# Nanobody mutations at the interface with MobI(A/C)

The target is the conjugative transfer protein MobI(A/C) from an uncultured Thiocystis species. The site combines a helical face, where hydrophobic side chains lie among charged ones, with neighboring strands and loops.

Target sequence: MIETIMGGNWMCESNGEQAVEQQTEPKTRQDWIAHALRDLNAEFISRSIAILDAMQEEAEASMRQYIEKMLNAQRAYPPEARGSISVRVRRSAKSGPGMFQIEWYRVKGLKRTHYLKRGKDRDGKIRHGYSIRSFGHLTDWEKDLIDRHEPRFAQLRTIQSHLSHIRMRFRLIEQEVQAPLKTMNFASLDDPNEA

Starting nanobody: QVQLVETGGGLVQAGGSLRLSCVASGGTSGVDAMGWFRQAPGKERDFVAGIDLDNGHTYYQDSVKGRFTISRDNAKNTVYLQMNSLKPEDTAVYYCKAADPILALIRGDAGVWGRGTLVTVSS

All structures and effects on binding are computed rather than measured, and are best read as plausible estimates. Numbering is sequential along each chain and follows no antibody scheme.

Initially, the binder's CDR2 lies along target helix residues R64, I67 and L71, while CDR3 reaches across to target R88, Y105, V107 and T113. Each step mutates the reference, meaning the best binder so far.

## Step 1: D to G at position 100, R to H at position 107

With G100 and H107 in CDR3, the binder scores below the reference. H107 keeps the arginine's contact with target V107 and its hydrogen bond to the target G83 backbone. G100 loses the salt bridge to target R88, which binder D54 takes up, and the backbone hydrogen bond to target T113. These losses suggest position 100 as the cause, though neither mutation is isolated.

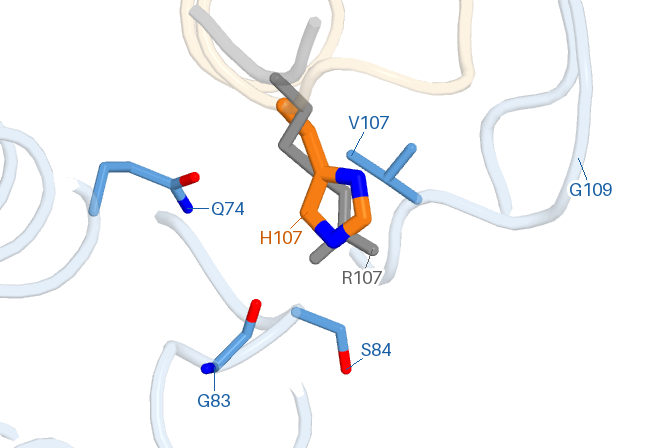
R to H at position 107, with the old side chain gray, the new one orange, and target residues including G83 and V107 blue. Here and below, any dashes link polar atoms that lie close in one sampled model; the discussion ignores those that don't recur across predictions.

## Step 2: Y to R at position 59, I to L at position 102

Combining R59 in CDR2 with L102 in CDR3 is computed to be strongly unfavorable. Previously, binder Y59 covers target R64, I67 and L71, and binder I102 also meets target I67. The variant cannot be placed reliably, so its contacts offer no explanation.

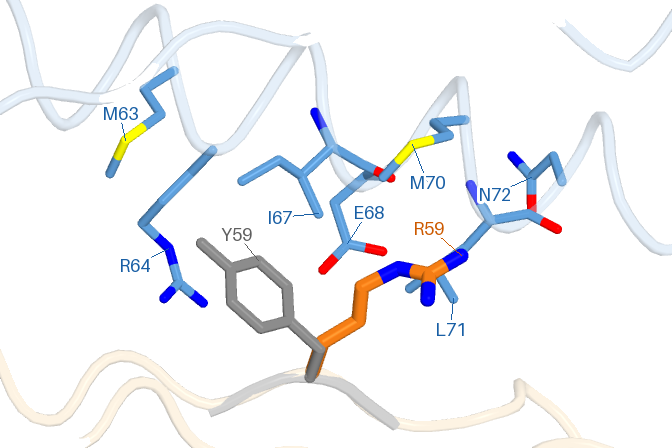
Y to R at position 59, overlaid on the reference pose near target R64, I67 and L71.

## Step 3: D to E at position 32

Glutamate at this CDR1 position scores level with the reference and is not kept. The aspartate's salt bridge with target R88 gives way to a glancing contact, while binder P101 gains contact with target V107. This salt bridge appears dispensable.

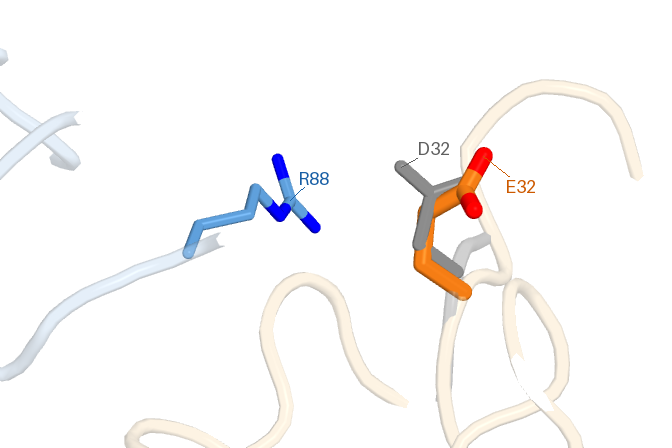
D to E at position 32, beside target R88.

## Step 4: D to H at position 100, L to F at position 103

A binder with H100 and F103 in CDR3 is predicted to bind more weakly. H100 retains the backbone hydrogen bond to target T113, but the salt bridge with target R88 passes to binder D54. F103 occupies the leucine's pocket, formed by target M70, S84, I85, S86, Y105 and V107, without the backbone hydrogen bond to Y105. Either mutation could be responsible.

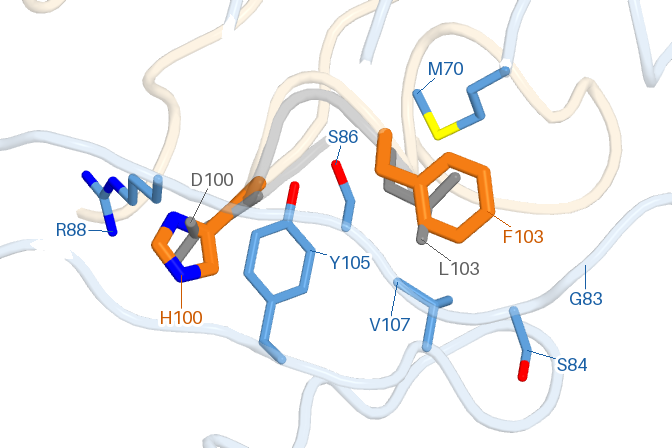
D to H at position 100 and L to F at position 103, among target M70, R88 and Y105.

## Step 5: I to V at position 102

Shortening this CDR3 residue to valine is computed to be unfavorable. Both side chains touch target I67, and binder H57 even gains a hydrogen bond to target E60. The contacts leave the result unexplained, though valine may fill the space less completely.

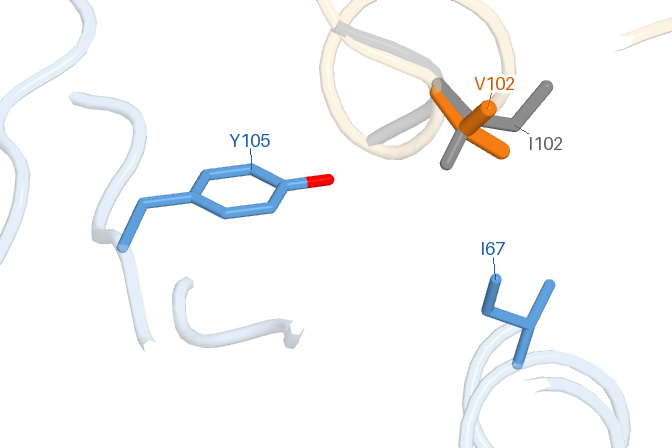
I to V at position 102, near target I67 and Y105.

## Step 6: P to S at position 101

With serine at this CDR3 position, the binder is predicted to bind more tightly and becomes the reference. Proline rests against target R88, Y105 and T113; serine keeps the Y105 and T113 contacts and adds a hydrogen bond to T113. Binder D100 gives up its salt bridge with target R88 and settles against target T113, gaining hydrogen bonds to its side chain and backbone. Unlike proline, serine can donate hydrogen bonds, and the resulting polar network plausibly outweighs the lost charge pair.

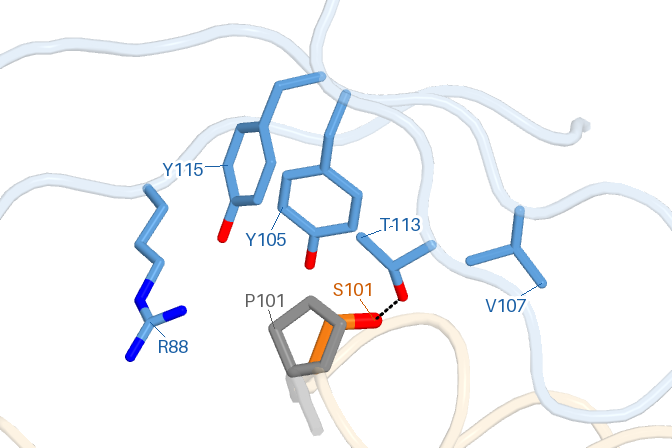
P to S at position 101, with target R88, Y105 and T113.

## Step 7: S to G at position 101

Replacing the new serine with glycine scores far below the reference. G101 only grazes target R88 and Y105 and loses the hydrogen bond to target T113. Removing the side chain probably loosens the loop as well, and a new salt bridge from binder D54 to target R90 does not compensate.

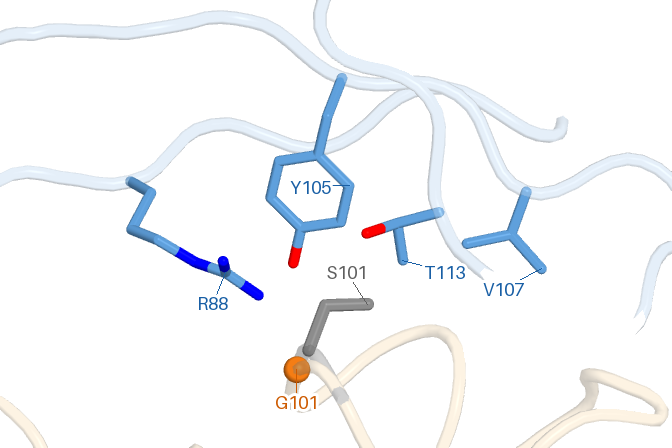
S to G at position 101, near target Y105 and T113.

## Step 8: A to Y at position 110

Tyrosine at this CDR3 position is computed to be roughly neutral, so alanine stays. Alanine skims the target loop around V107 to K111, whereas tyrosine lies against target L110. Extra contact at this apparent edge of the site seems to add little.

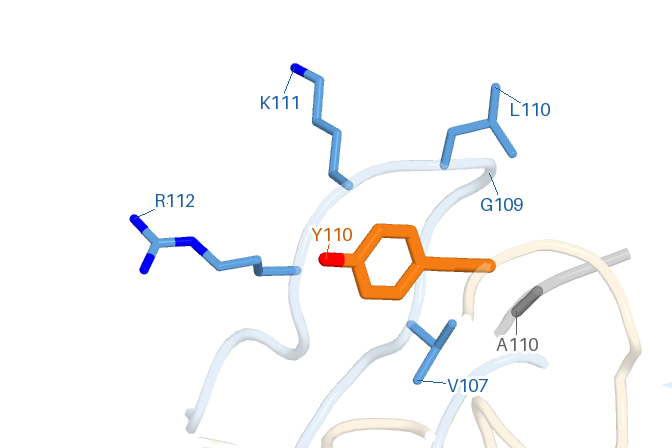
A to Y at position 110, beside target L110 and K111.

## Step 9: L to F at position 103, I to F at position 106

Phenylalanine at both CDR3 positions gives a binder predicted to bind much more weakly. F103 keeps the leucine's contacts and extends to target Q74 and G83. F106 stays on target L71 but exchanges target Q74 for M70. Binder H57 and Y59 both lose target R64, suggesting that the added bulk disturbs the seating of CDR2.

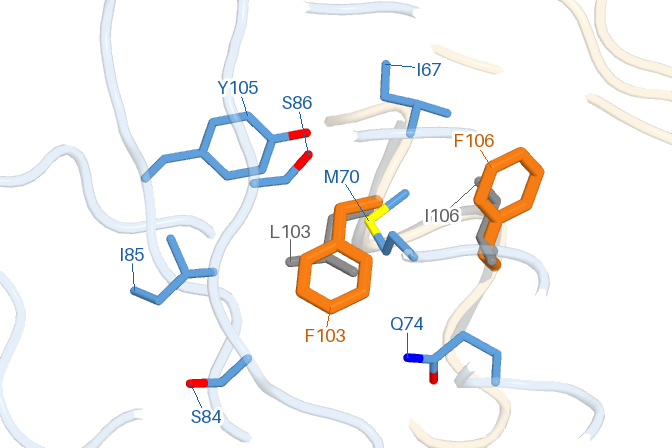
L to F at position 103 and I to F at position 106, with target M70, Q74 and Y105.

## Step 10: I to F at position 102

The F102 variant scores about the same as the reference and is not retained. The ring keeps the contact with target I67 and also reaches target M70 and L71, while binder D100 fits less closely against target T113. This position evidently tolerates a larger hydrophobic group.

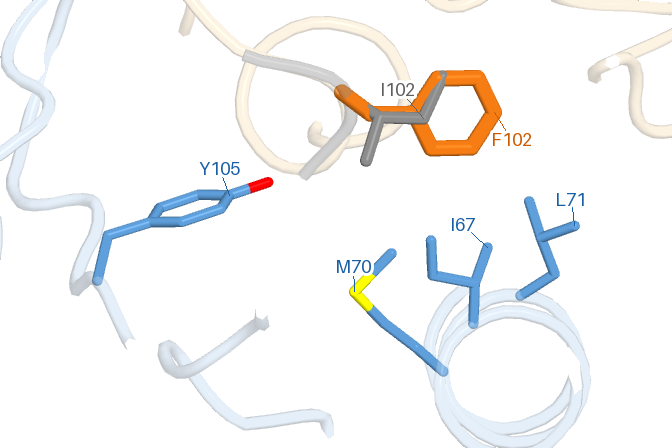
I to F at position 102, near target I67, M70 and L71.

## Step 11: V to L at position 112

Leucine at the end of CDR3 leaves predicted binding essentially unchanged, and valine stays. Neither side chain makes lasting contact with the target. The salt bridge from binder framework residue D46 to target R75, seen in the starting design, reappears without evident benefit.

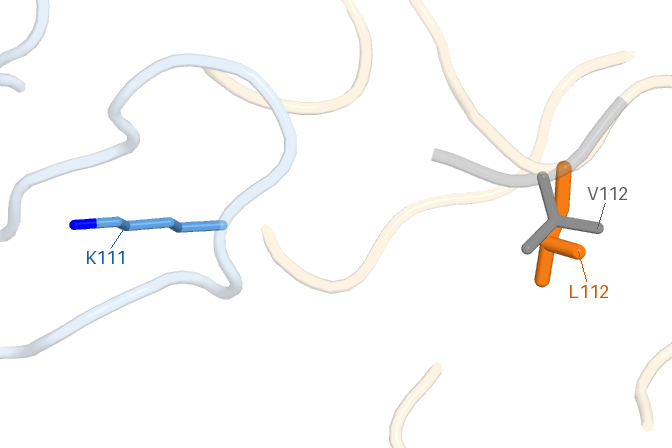
V to L at position 112, with target K111.

## Step 12: L to F at position 103, I to Q at position 106

Pairing F103 with Q106 is computed to be highly unfavorable. In the reference, binder L103 fills its pocket and binder I106 leans on target L71 and Q74. No dependable pose emerges for the variant, so pocket crowding and lost hydrophobic contact remain conjectures.

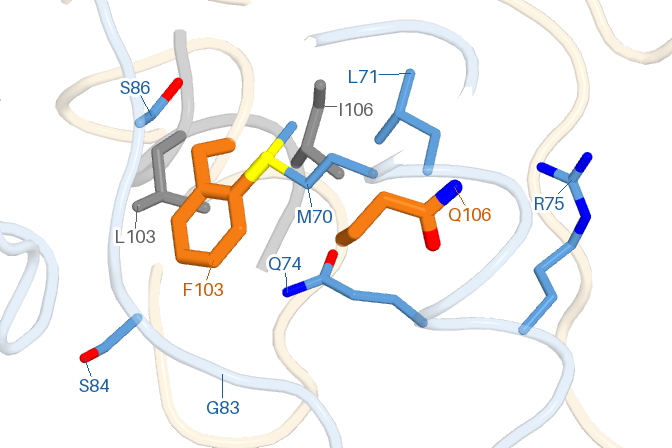
L to F at position 103 and I to Q at position 106, with target M70, L71 and Q74.

## Step 13: Y to R at position 59

Arginine alone at this CDR2 position scores far below the reference. It still touches target R64 and I67 but loses target L71. Binder H57 also loses its hydrogen bond to target R64, and binder I102 leaves target I67. New salt bridges from binder D52 and D54 to target R88 do not offset this. The helix presumably suits an aromatic ring better than a positive charge beside its own arginine, which could also account for step 2.

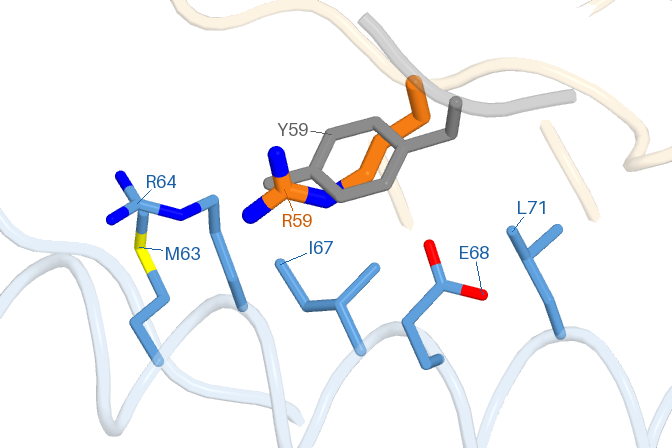
Y to R at position 59, beside target R64, I67 and L71.

## Step 14: S to N at position 101, I to T at position 102

With N101 and T102 together, the binder is predicted to bind more weakly. N101 still touches target Y105 and hydrogen-bonds to target T113, but no longer nestles against the latter. T102 keeps target I67, while binder A104 and R107 lose target V107. Either the bulkier asparagine or the smaller, more polar threonine may impair the loop's fit.

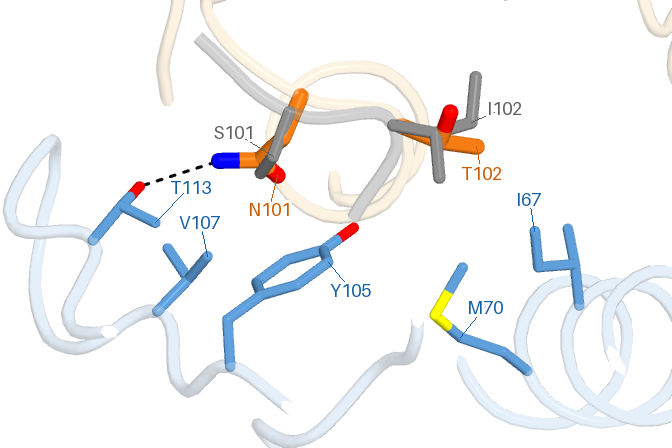
S to N at position 101 and I to T at position 102, near target I67, Y105 and T113.

## Step 15: S to V at position 101, L to N at position 103

The combination of V101 and N103 is computed to be strongly unfavorable. The pose shifts, and valine, lacking a hydroxyl, keeps target Y105 but loses target T113. N103 hydrogen-bonds to target S86 and Y105 but gives up target S84, I85 and V107. A polar amide probably replaces leucine poorly here, although the two effects cannot be separated.

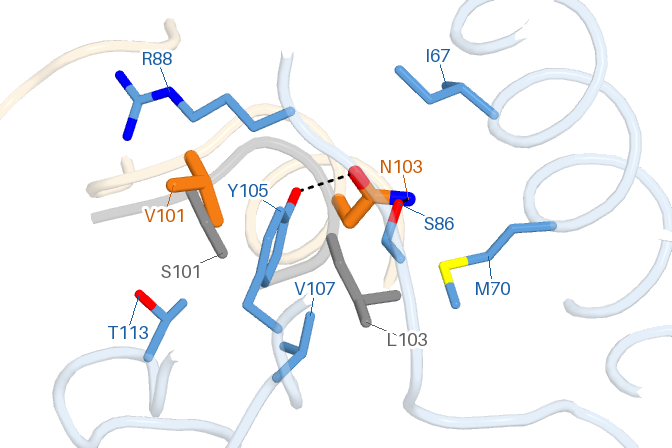
S to V at position 101 and L to N at position 103, among target S86, Y105 and T113.

## Step 16: L to F at position 103

On its own, F103 scores below the reference. It preserves the leucine's contacts and adds target G83, but binder H57, I102 and I106 lose close contact with target R64, I67 and Q74, respectively. The pocket seems to accept the ring at the expense of the fit along the helix, consistent with the decline of every F103 variant.

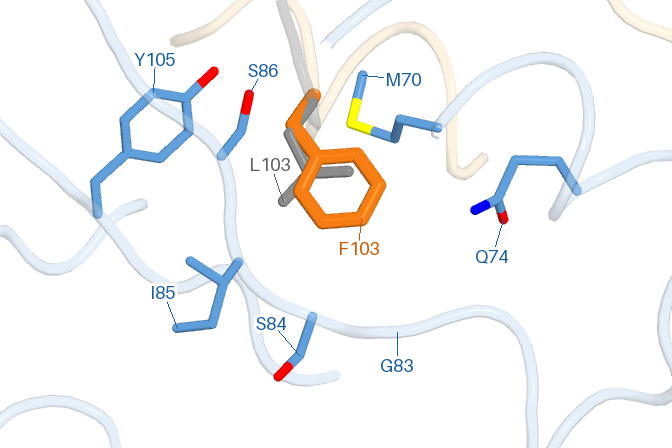
L to F at position 103, with target M70, G83, S86 and Y105.

## Step 17: I to M at position 102, G to L at position 108

With M102 and L108 in CDR3, the binder is predicted to bind more tightly, and both mutations are kept. Methionine meets target I67 as isoleucine does. Glycine brushes target Q74, whereas L108 has no persistent partner, and binder K65 loses its salt bridge to target E68. These contacts do not explain the gain. Flexible methionine may fit better, or leucine may restrain the loop, but neither is tested alone.

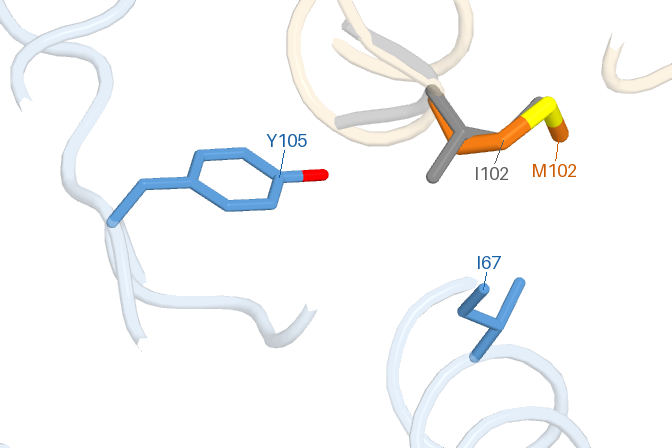
I to M at position 102, near target I67 and Y105.

## The resulting design

The best design comes from step 17 and scores far above the start, with a confidently predicted interface. It carries P to S at position 101, I to M at position 102 and G to L at position 108.

Final nanobody: QVQLVETGGGLVQAGGSLRLSCVASGGTSGVDAMGWFRQAPGKERDFVAGIDLDNGHTYYQDSVKGRFTISRDNAKNTVYLQMNSLKPEDTAVYYCKAADSMLALIRLDAGVWGRGTLVTVSS

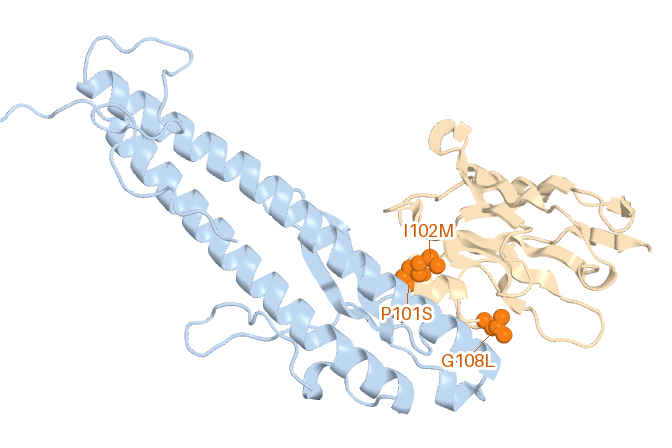
The whole final complex, with the target pale blue, the binder pale orange and side chains that differ from the start as orange spheres.

## What the target asks of a binder

The predictions favor a hydrophobic center of well-matched size. On the binder, this means tyrosine at 59 against the target helix, leucine at 103 in the pocket between target M70 and Y105, and a sizable nonpolar residue at 102 against target I67. Isoleucine at 106 covers target L71 and Q74, although its replacements are tested only alongside F103. Next to this center, a small hydrogen-bonding serine at 101 works with binder D100 to hold target T113. Methionine at 102 and leucine at 108 are supported only as a pair.

The predictions disfavor arginine at 59, glycine at 101, valine at 102 and phenylalanine at 103. Replacing D100 or putting a polar residue at 102, 103 or 106 also fares poorly, though only paired mutations show this. Extra contact at 110 and individual salt bridges to target R88 appear to matter less than the fit of CDR2 and CDR3 together.